Editing a nanobody against a DUF3558 domain-containing protein

The nanobody covered a surface made mostly of loops and strands on a DUF3558 domain-containing protein from Notoacmeibacter. This surface offered two largely hydrophobic patches, a glycine-rich loop, and a scattering of acidic side chains and arginines. Every structure and outcome described here came from a predictive model, and binding was never measured.

Target sequence: MQSVLVRAIGRRPGKGTLVAAIFLVAAACPSEAAESRYQTIDTATDCELLSEQLEGGSSSFLCDGPAETPFIEDHGDLRTSVAYGIDETQGERNWESFTPFNFPRPTIEWRFRDGSSEPFATIRRWSVETGSEDGARDWSILVVSRIGETPQTACTVGYIDARRIENANVMARIIADAIAEDFHCRDYPPIYRPDDRQLRAIVSR

Starting nanobody: EVQLVESGGGLVQAGESLRLSCAASGSISNIYRMGWYRQPPGKQREGVAAINKFNSTAYAESVKGRFAISKANAKNTVYLQMNSLRPEDTAVYYCKVWLSGPSYWGQGTQVTVSS

Structure prediction before any mutation:
Amino acid sequence: MQSVLVRAIGRRPGKGTLVAAIFLVAAACPSEAAESRYQTIDTATDCELLSEQLEGGSSSFLCDGPAETPFIEDHGDLRTSVAYGIDETQGERNWESFTPFNFPRPTIEWRFRDGSSEPFATIRRWSVETGSEDGARDWSILVVSRIGETPQTACTVGYIDARRIENANVMARIIADAIAEDFHCRDYPPIYRPDDRQLRAIVSR
Amino acid sequence: EVQLVESGGGLVQAGESLRLSCAASGSISNIYRMGWYRQPPGKQREGVAAINKFNSTAYAESVKGRFAISKANAKNTVYLQMNSLRPEDTAVYYCKVWLSGPSYWGQGTQVTVSS
């Protein structure tokens, strides 16, 4: 954080020479970097079933986000992968999920640049089962996703362990706003918070 | 608050079958997953089978082909059909239910398989 402080440069004692104060007025950006719109869905009732294999238990759903932004939820083996900006005409999605059993919670936070009618990123909380000895303790992970134009450009950009990170939603917005639009899905590793082996070990992508 | 009631446990001979039921009641909004765990004598609790709201299933390797999980959504009930039972299937069987945020455990039902 860098505050712009207007410093008054005082007079020198003695000769009476005045040093003109140079005021650097940082132009305040009048717009916020982004704003949120929230969507709560029940995928089974609110989305279109695209495919289902009853044996083995896989399915895919086409869902609608704001500004007619499509997204697909792929379900299988008690795990979920979601691709934002992608519809059924664009071919196979990359699988991005967690190694333990998991599901996304129903509320999606859509991020919009000020003045834009289209979202650029999502933030969604996931329940992820852990394998601890005292039974299954679900992790609460915020997943920050890029909205893609193709299956190859739709990916997760950040993972935040909301059990360990104070103000995790604020951190998720910071990550989304800073990197999602310019993120190279095949070239860049996602951001992990905290950045440790425990969190990285449960991500499957 | 959600309460889980397991039933269907008991004593059976090896090779026989049992069907477990677990009914969820109380303040139920939306069930994302239901499952069965077991704790054999002197061992840690282990997962047996689970099914989610999209009908995806998973089974422990030791029970594949013998056990089948199913659900009745209208009754908020999950079942475990246990066929070809073996003495090593002896355990306390627990139901677990996941809602959007919280999850809940049942009290357990004993299954004993004699040789």

Residues are numbered sequentially along each chain, without an antibody numbering scheme. At the start, the binder's CDR2 loop set Phe54 against one patch, target Thr43, Ala44, Phe61 and His75, while binder Lys53 paired with target Asp42. Binder Tyr32, Asn52, Ala58 and Trp98 covered the other, target Leu78, Phe101 and Phe103. Each variant was made from, and compared with, the best design so far, called the baseline.

Ser56Gln + Ser100Tyr came out far behind in the prediction. Ser56, in CDR2, had hydrogen-bonded to the backbone of target Gly57, Asp77 and Leu78, and the backbone of Ser100, in CDR3, to target Arg105. The model could not place the variant reliably, and neither edit could be singled out.

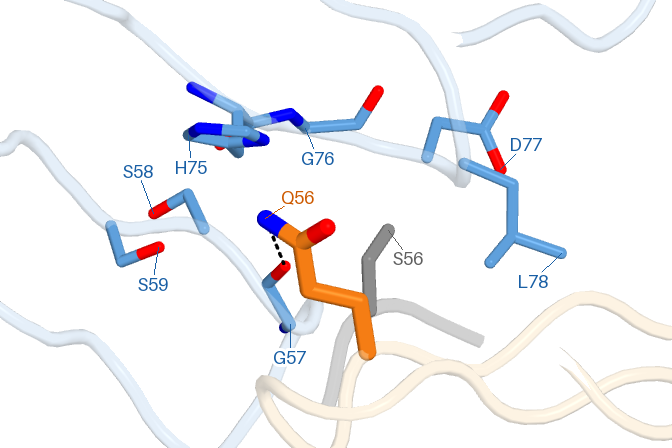
Ser56Gln near target Gly57, Asp77 and Leu78, with the old side chain in gray, the new one in orange and target residues in blue. Only one of the repeated predictions is pictured each time, with dashes for its possible hydrogen bonds; the text goes by what most predictions agree on, which may be fewer bonds.

Ile51Leu + Ser56Tyr was much less likely to bind, by the model. Ile51, in CDR2, had only grazed target Leu78, and again no dependable binding geometry emerged. Both variants had put a much larger residue at binder position 56, suggesting limited room against the target backbone.

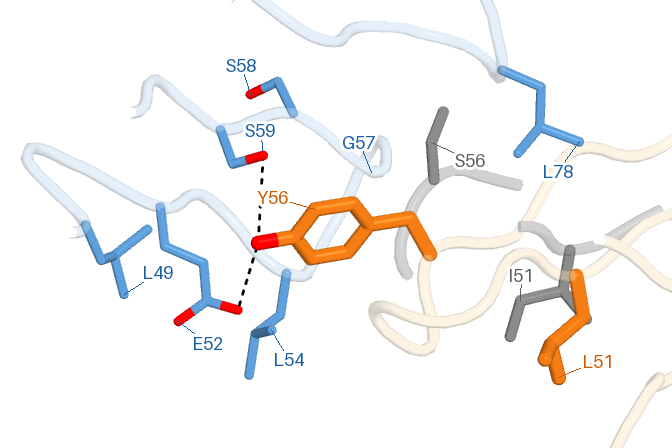
Ile51Leu + Ser56Tyr with target Leu54, Gly57, Ser59 and Leu78.

Ser100Tyr + Gly101Asp was predicted to stabilize the complex and became the baseline. In CDR3, Tyr100 lay against target Phe103 and Pro106, while Asp101 formed a salt bridge with target Arg105, which the glycine had hardly reached. Burying a ring and pairing opposite charges could both have helped. The result also pointed to Gln56 as the likelier problem in the first variant.

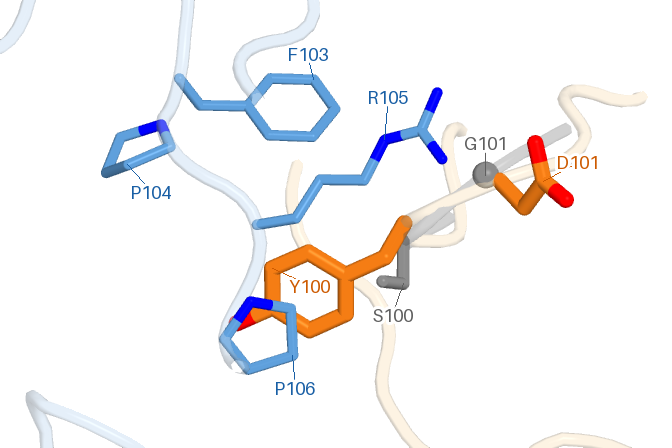
Ser100Tyr + Gly101Asp beside target Phe103, Arg105 and Pro106.

Ser56Asn came out ahead in the prediction and was kept. Asparagine retained the hydrogen bond to the backbone of target Gly57, gave up those to Asp77 and Leu78, and settled against Gly57 and Ser58. A closer fit to this stretch of the target may have outweighed the lost bonds.

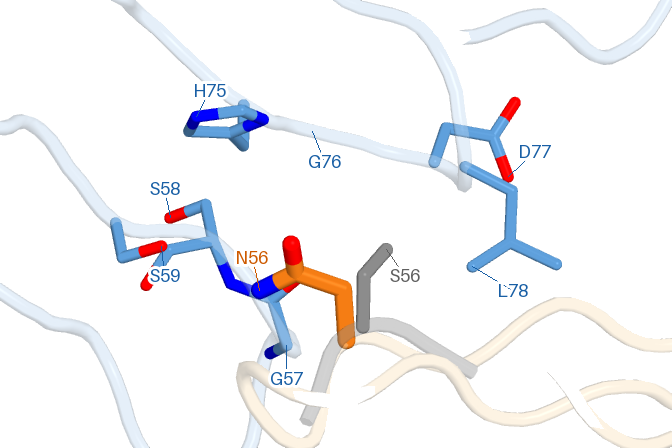
Ser56Asn among target Gly57, Ser58, Asp77 and Leu78.

Arg33Thr + Tyr100Gln left the prediction about level, so the baseline stood. Arg33, in CDR1, had begun in a salt bridge with target Glu129 but now made only glancing contacts, as did threonine. Gln100 kept target Pro106, lost Phe103 and made a backbone hydrogen bond to Ser127, while binder Lys96 paired with target Glu129. Gains and losses may have cancelled.

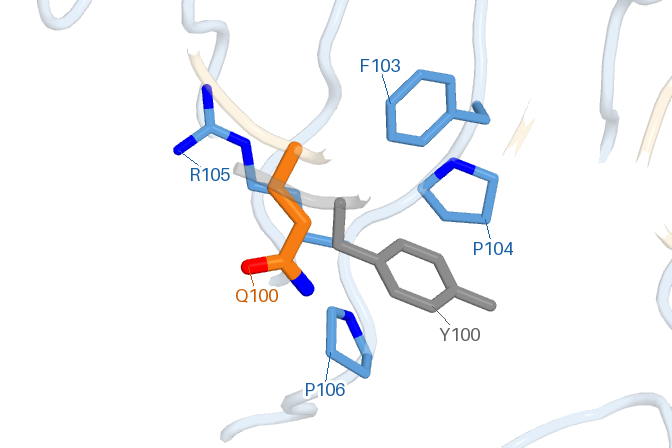
Tyr100Gln next to target Phe103, Arg105 and Pro106.

Lys96Tyr had a large negative predicted effect. This CDR3 lysine had sat just within reach of target Glu129 and Asp138, whereas tyrosine found no lasting partner. The binder's framework residues Tyr37 and Arg45 also lost contacts with target Ser132, though other contacts appeared. A positive charge near acidic residues probably mattered even with little direct contact.

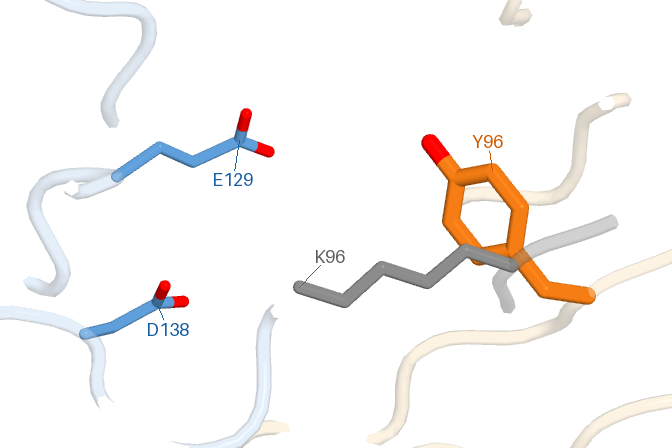
Lys96Tyr with target Glu129 and Asp138.

Ala50Leu + Asn52Arg was expected to be a much weaker binder. In CDR2, Asn52 had rested on target Leu78 and Ala50 had brushed it. Two bulkier side chains may have crowded that leucine, but the variant's placement was too uncertain to show this.

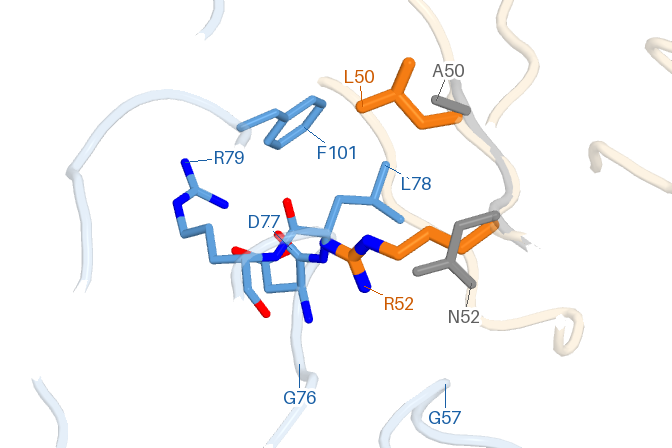
Ala50Leu + Asn52Arg, superimposed on the baseline's pose, near target Asp77, Leu78 and Phe101.

Arg33Lys made no appreciable difference to the prediction and was not kept. Lysine replaced the arginine's faint contacts with a salt bridge to target Glu129. The new ion pair may have gained little because charged groups must shed water to meet.

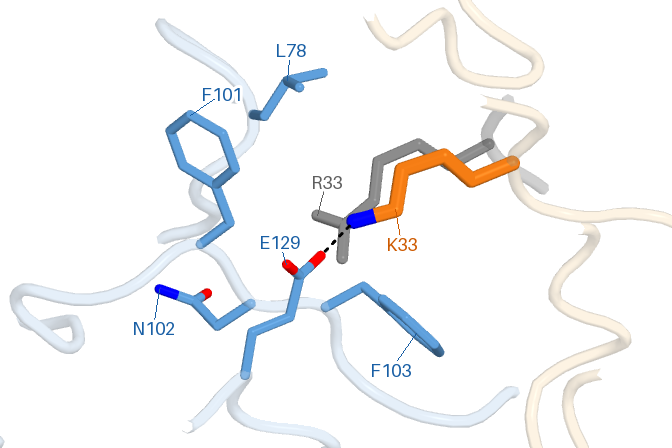
Arg33Lys near target Leu78, Phe101, Phe103 and Glu129.

Phe54Glu + Asn56Gly was predicted to destabilize the complex severely. Glu54 still met target Phe61 and His75, but lost Thr43 and Ala44 and brought its negative charge close to Asp42. Gly56 lost the hydrogen bond to target Gly57. The binder shifted, breaking framework bonds to target Glu129 and Ser132. Charge repulsion and the missing asparagine were both plausible causes.

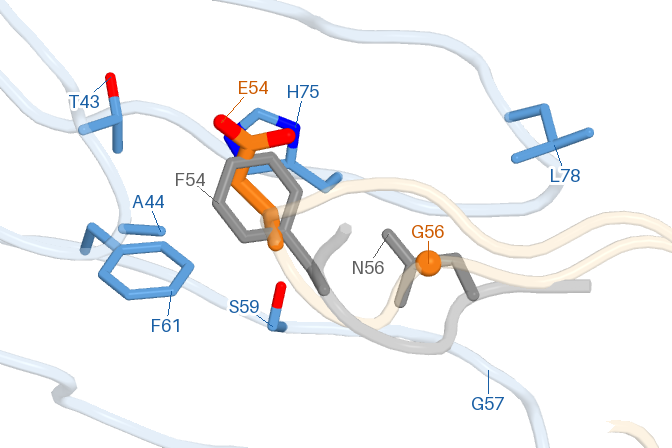
Phe54Glu + Asn56Gly with target Thr43, Ala44, Gly57, Phe61 and His75.

Phe54Leu + Thr57Ile had a positive predicted effect and was carried forward. Leucine covered the same target patch as phenylalanine, so a ring was apparently unnecessary. Ile57, also in CDR2, formed a backbone-to-backbone hydrogen bond with target Gly56, where threonine had only skimmed the surface. Elsewhere, binder Arg33 met target Phe101 and binder Lys96 paired with target Glu129. The two edits' contributions could not be separated.

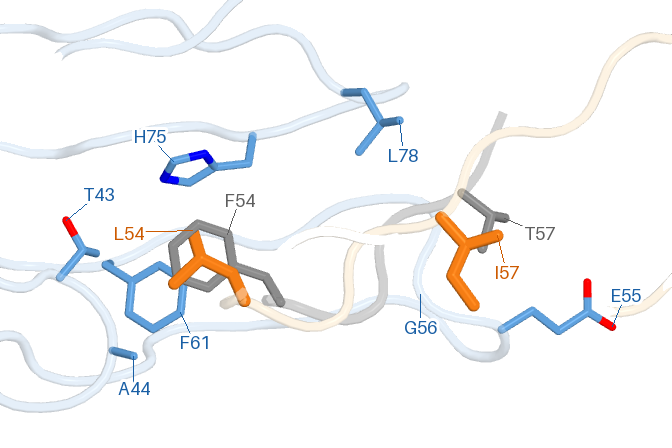
Phe54Leu + Thr57Ile with target Thr43, Ala44, Gly56, Phe61 and His75.

Asn56Gln fell far behind in the prediction. Asn56 by now hydrogen-bonded to target Ser59, and glutamine kept that bond while also reaching target His75. However, the contacts just gained by binder Arg33, Ile57 and Lys96 disappeared. One extra methylene seemed enough to disturb the wider interface.

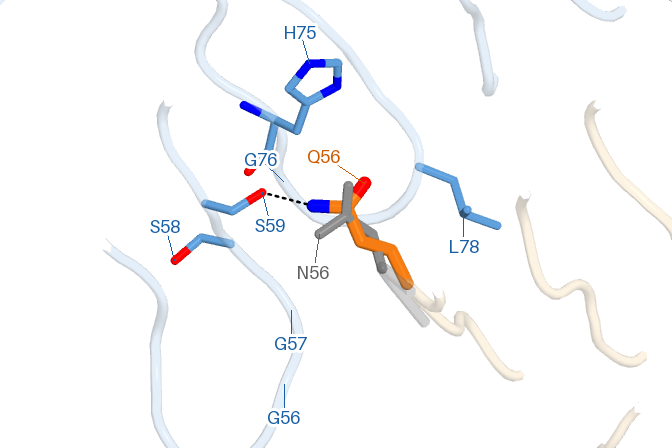
Asn56Gln among target Gly56, Ser59 and His75.

Leu54Ile was expected to be a weaker binder. Isoleucine held on to target Ala44, Phe61 and His75 but lost Thr43, and binder Arg33, Lys96 and Tyr100 also lost contacts. Since the two side chains are isomers, branching closer to the backbone probably suited this patch less well.

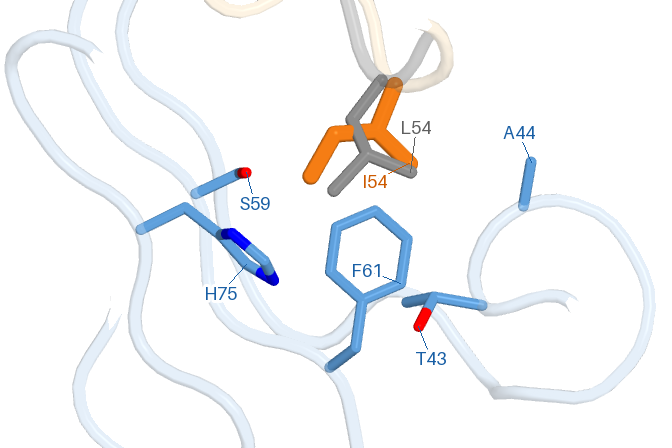
Leu54Ile with target Thr43, Ala44, Phe61 and His75.

Arg33Met was more likely to bind, by the model, and became the baseline. Arginine had lain against target Leu78 and Phe101, and methionine extended that contact to Phe103. Binder Arg45 also gained a salt bridge to target Asp134. A flexible, uncharged chain plausibly matched this hydrophobic patch better, consistent with threonine and lysine having brought no gain.

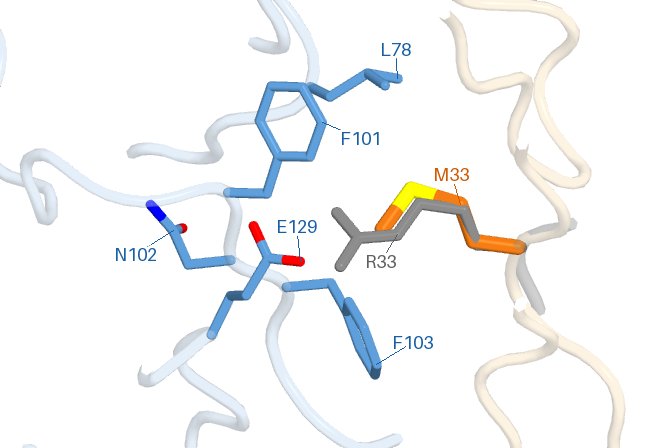
Arg33Met beside target Leu78, Phe101 and Phe103.

Asp101Glu was about neutral in the prediction, and aspartate stayed. Aspartate had by now formed salt bridges with target Arg105 and Arg163, while glutamate kept only the one to Arg105. A negative charge near that arginine may have mattered more than chain length.

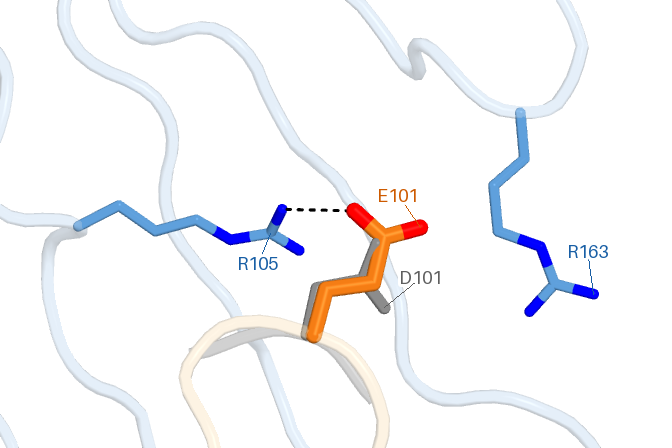
Asp101Glu with target Arg105 and Arg163.

Ile57Tyr + Ser103Gly came out behind in the prediction. Tyrosine spread over target Leu54, Gly56 and Gly57 and hydrogen-bonded to that loop, but the backbone-to-backbone bond was gone. Gly103, in CDR3, gave up a marginal contact with target Asp138, and binder Tyr100 lost its bond to target Ser127. Altered backbone pairing or a floppier CDR3 could have been responsible.

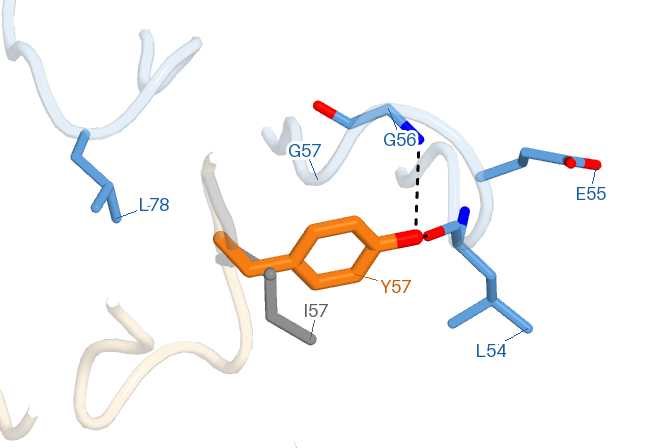
Ile57Tyr along target Leu54, Gly56 and Gly57.

Lys53Asp + Trp98Phe had a strongly negative predicted effect. Asp53 lost the salt bridge to target Asp42 and found no stable replacement. Phe98, in CDR3, kept the tryptophan's contact with target Phe103 and added Glu129, but binder Tyr100 came away from that phenylalanine of the target. Charge reversal was the natural suspect, although neither edit was tested alone.

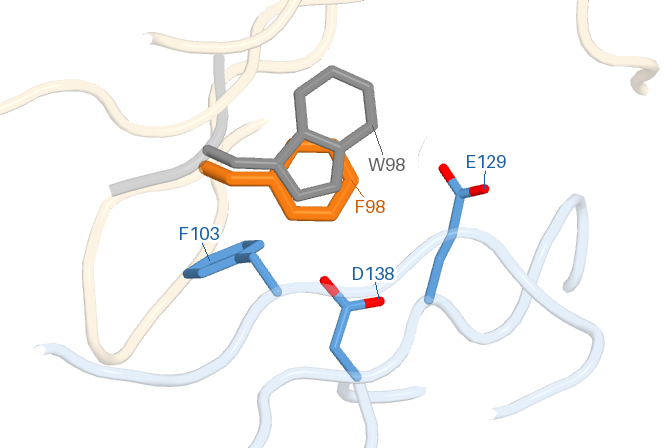
Trp98Phe near target Phe103, Glu129 and Asp138.

Leu54Phe + Tyr100Asp was predicted to destabilize the complex. Phenylalanine touched the same target residues as leucine, so those contacts explained little. Asp100 kept the backbone hydrogen bonds to target Arg105 and Ser127, but both it and binder Met33 lost contact with target Phe103. Uncovering that ring may have contributed, though an earlier variant with Gln100 had tolerated a similar loss.

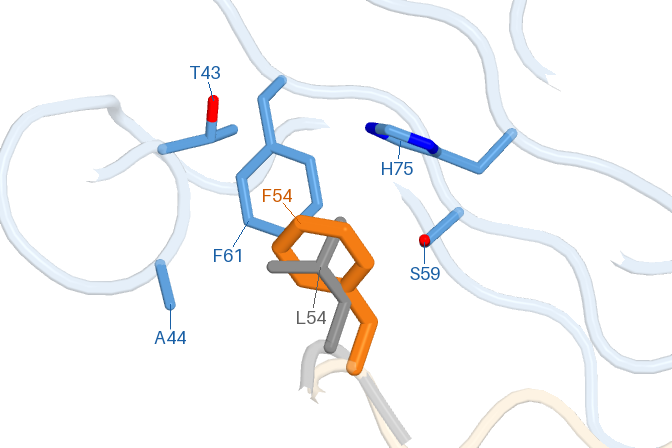
Leu54Phe with target Thr43, Ala44, Phe61 and His75.

Asn56Ser was less likely to bind, by the model. Restoring serine exchanged the hydrogen bond to target Ser59 for one to the Gly57 backbone, and binder Arg45 lost bonds to target Ser132 and Asp134. Asparagine had now been preferred over serine in two different backgrounds.

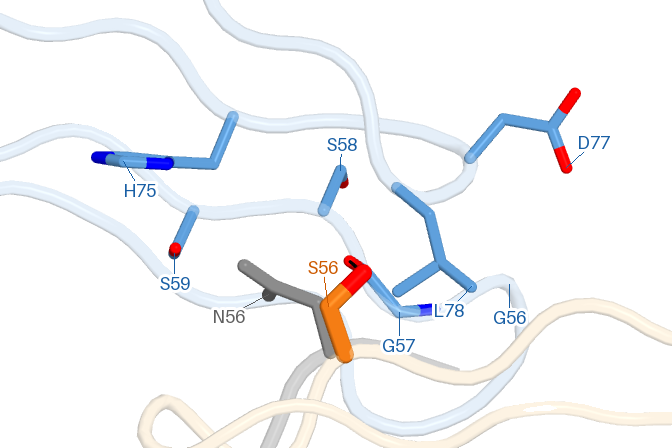
Asn56Ser among target Gly57, Ser59 and Leu78.

The best design carried Arg33Met + Phe54Leu + Ser56Asn + Thr57Ile + Ser100Tyr + Gly101Asp. It was expected to be a much stronger binder than the starting nanobody, and its interface was modelled with confidence.

Final nanobody: EVQLVESGGGLVQAGESLRLSCAASGSISNIYMMGWYRQPPGKQREGVAAINKLNNIAYAESVKGRFAISKANAKNTVYLQMNSLRPEDTAVYYCKVWLYDPSYWGQGTQVTVSS

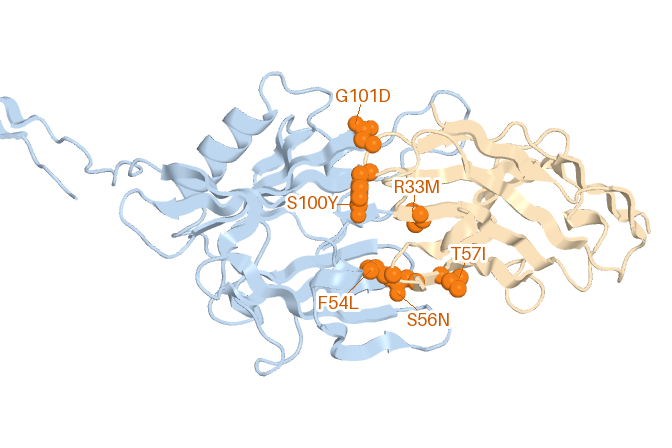
The whole final complex, with the target in pale blue, the binder in pale orange and side chains that differ from the start as orange spheres.

Against this target, the predictions favored well-fitted hydrophobic side chains on both patches. That meant leucine at binder position 54 against target Thr43, Ala44, Phe61 and His75, and methionine at 33 against target Leu78, Phe101 and Phe103, with binder Tyr32, Trp98 and Tyr100 around the last of these. Near the glycine-rich loop, they favored asparagine at binder position 56 and a backbone hydrogen bond from 57, seen with isoleucine. The preferred charges complemented the target's: binder Lys53 with Asp42, binder Lys96 with Glu129 and Asp138, binder Arg45 with Asp134, and either acidic residue at binder position 101 with Arg105.

The predictions argued most directly against glutamine at binder position 56 and tyrosine at 96, and less strongly against serine at 56 and isoleucine at 54. With less certainty, because the edits came in pairs, they also disfavored acidic residues at 53 or 54 and bulky replacements at 50, 52 or 56.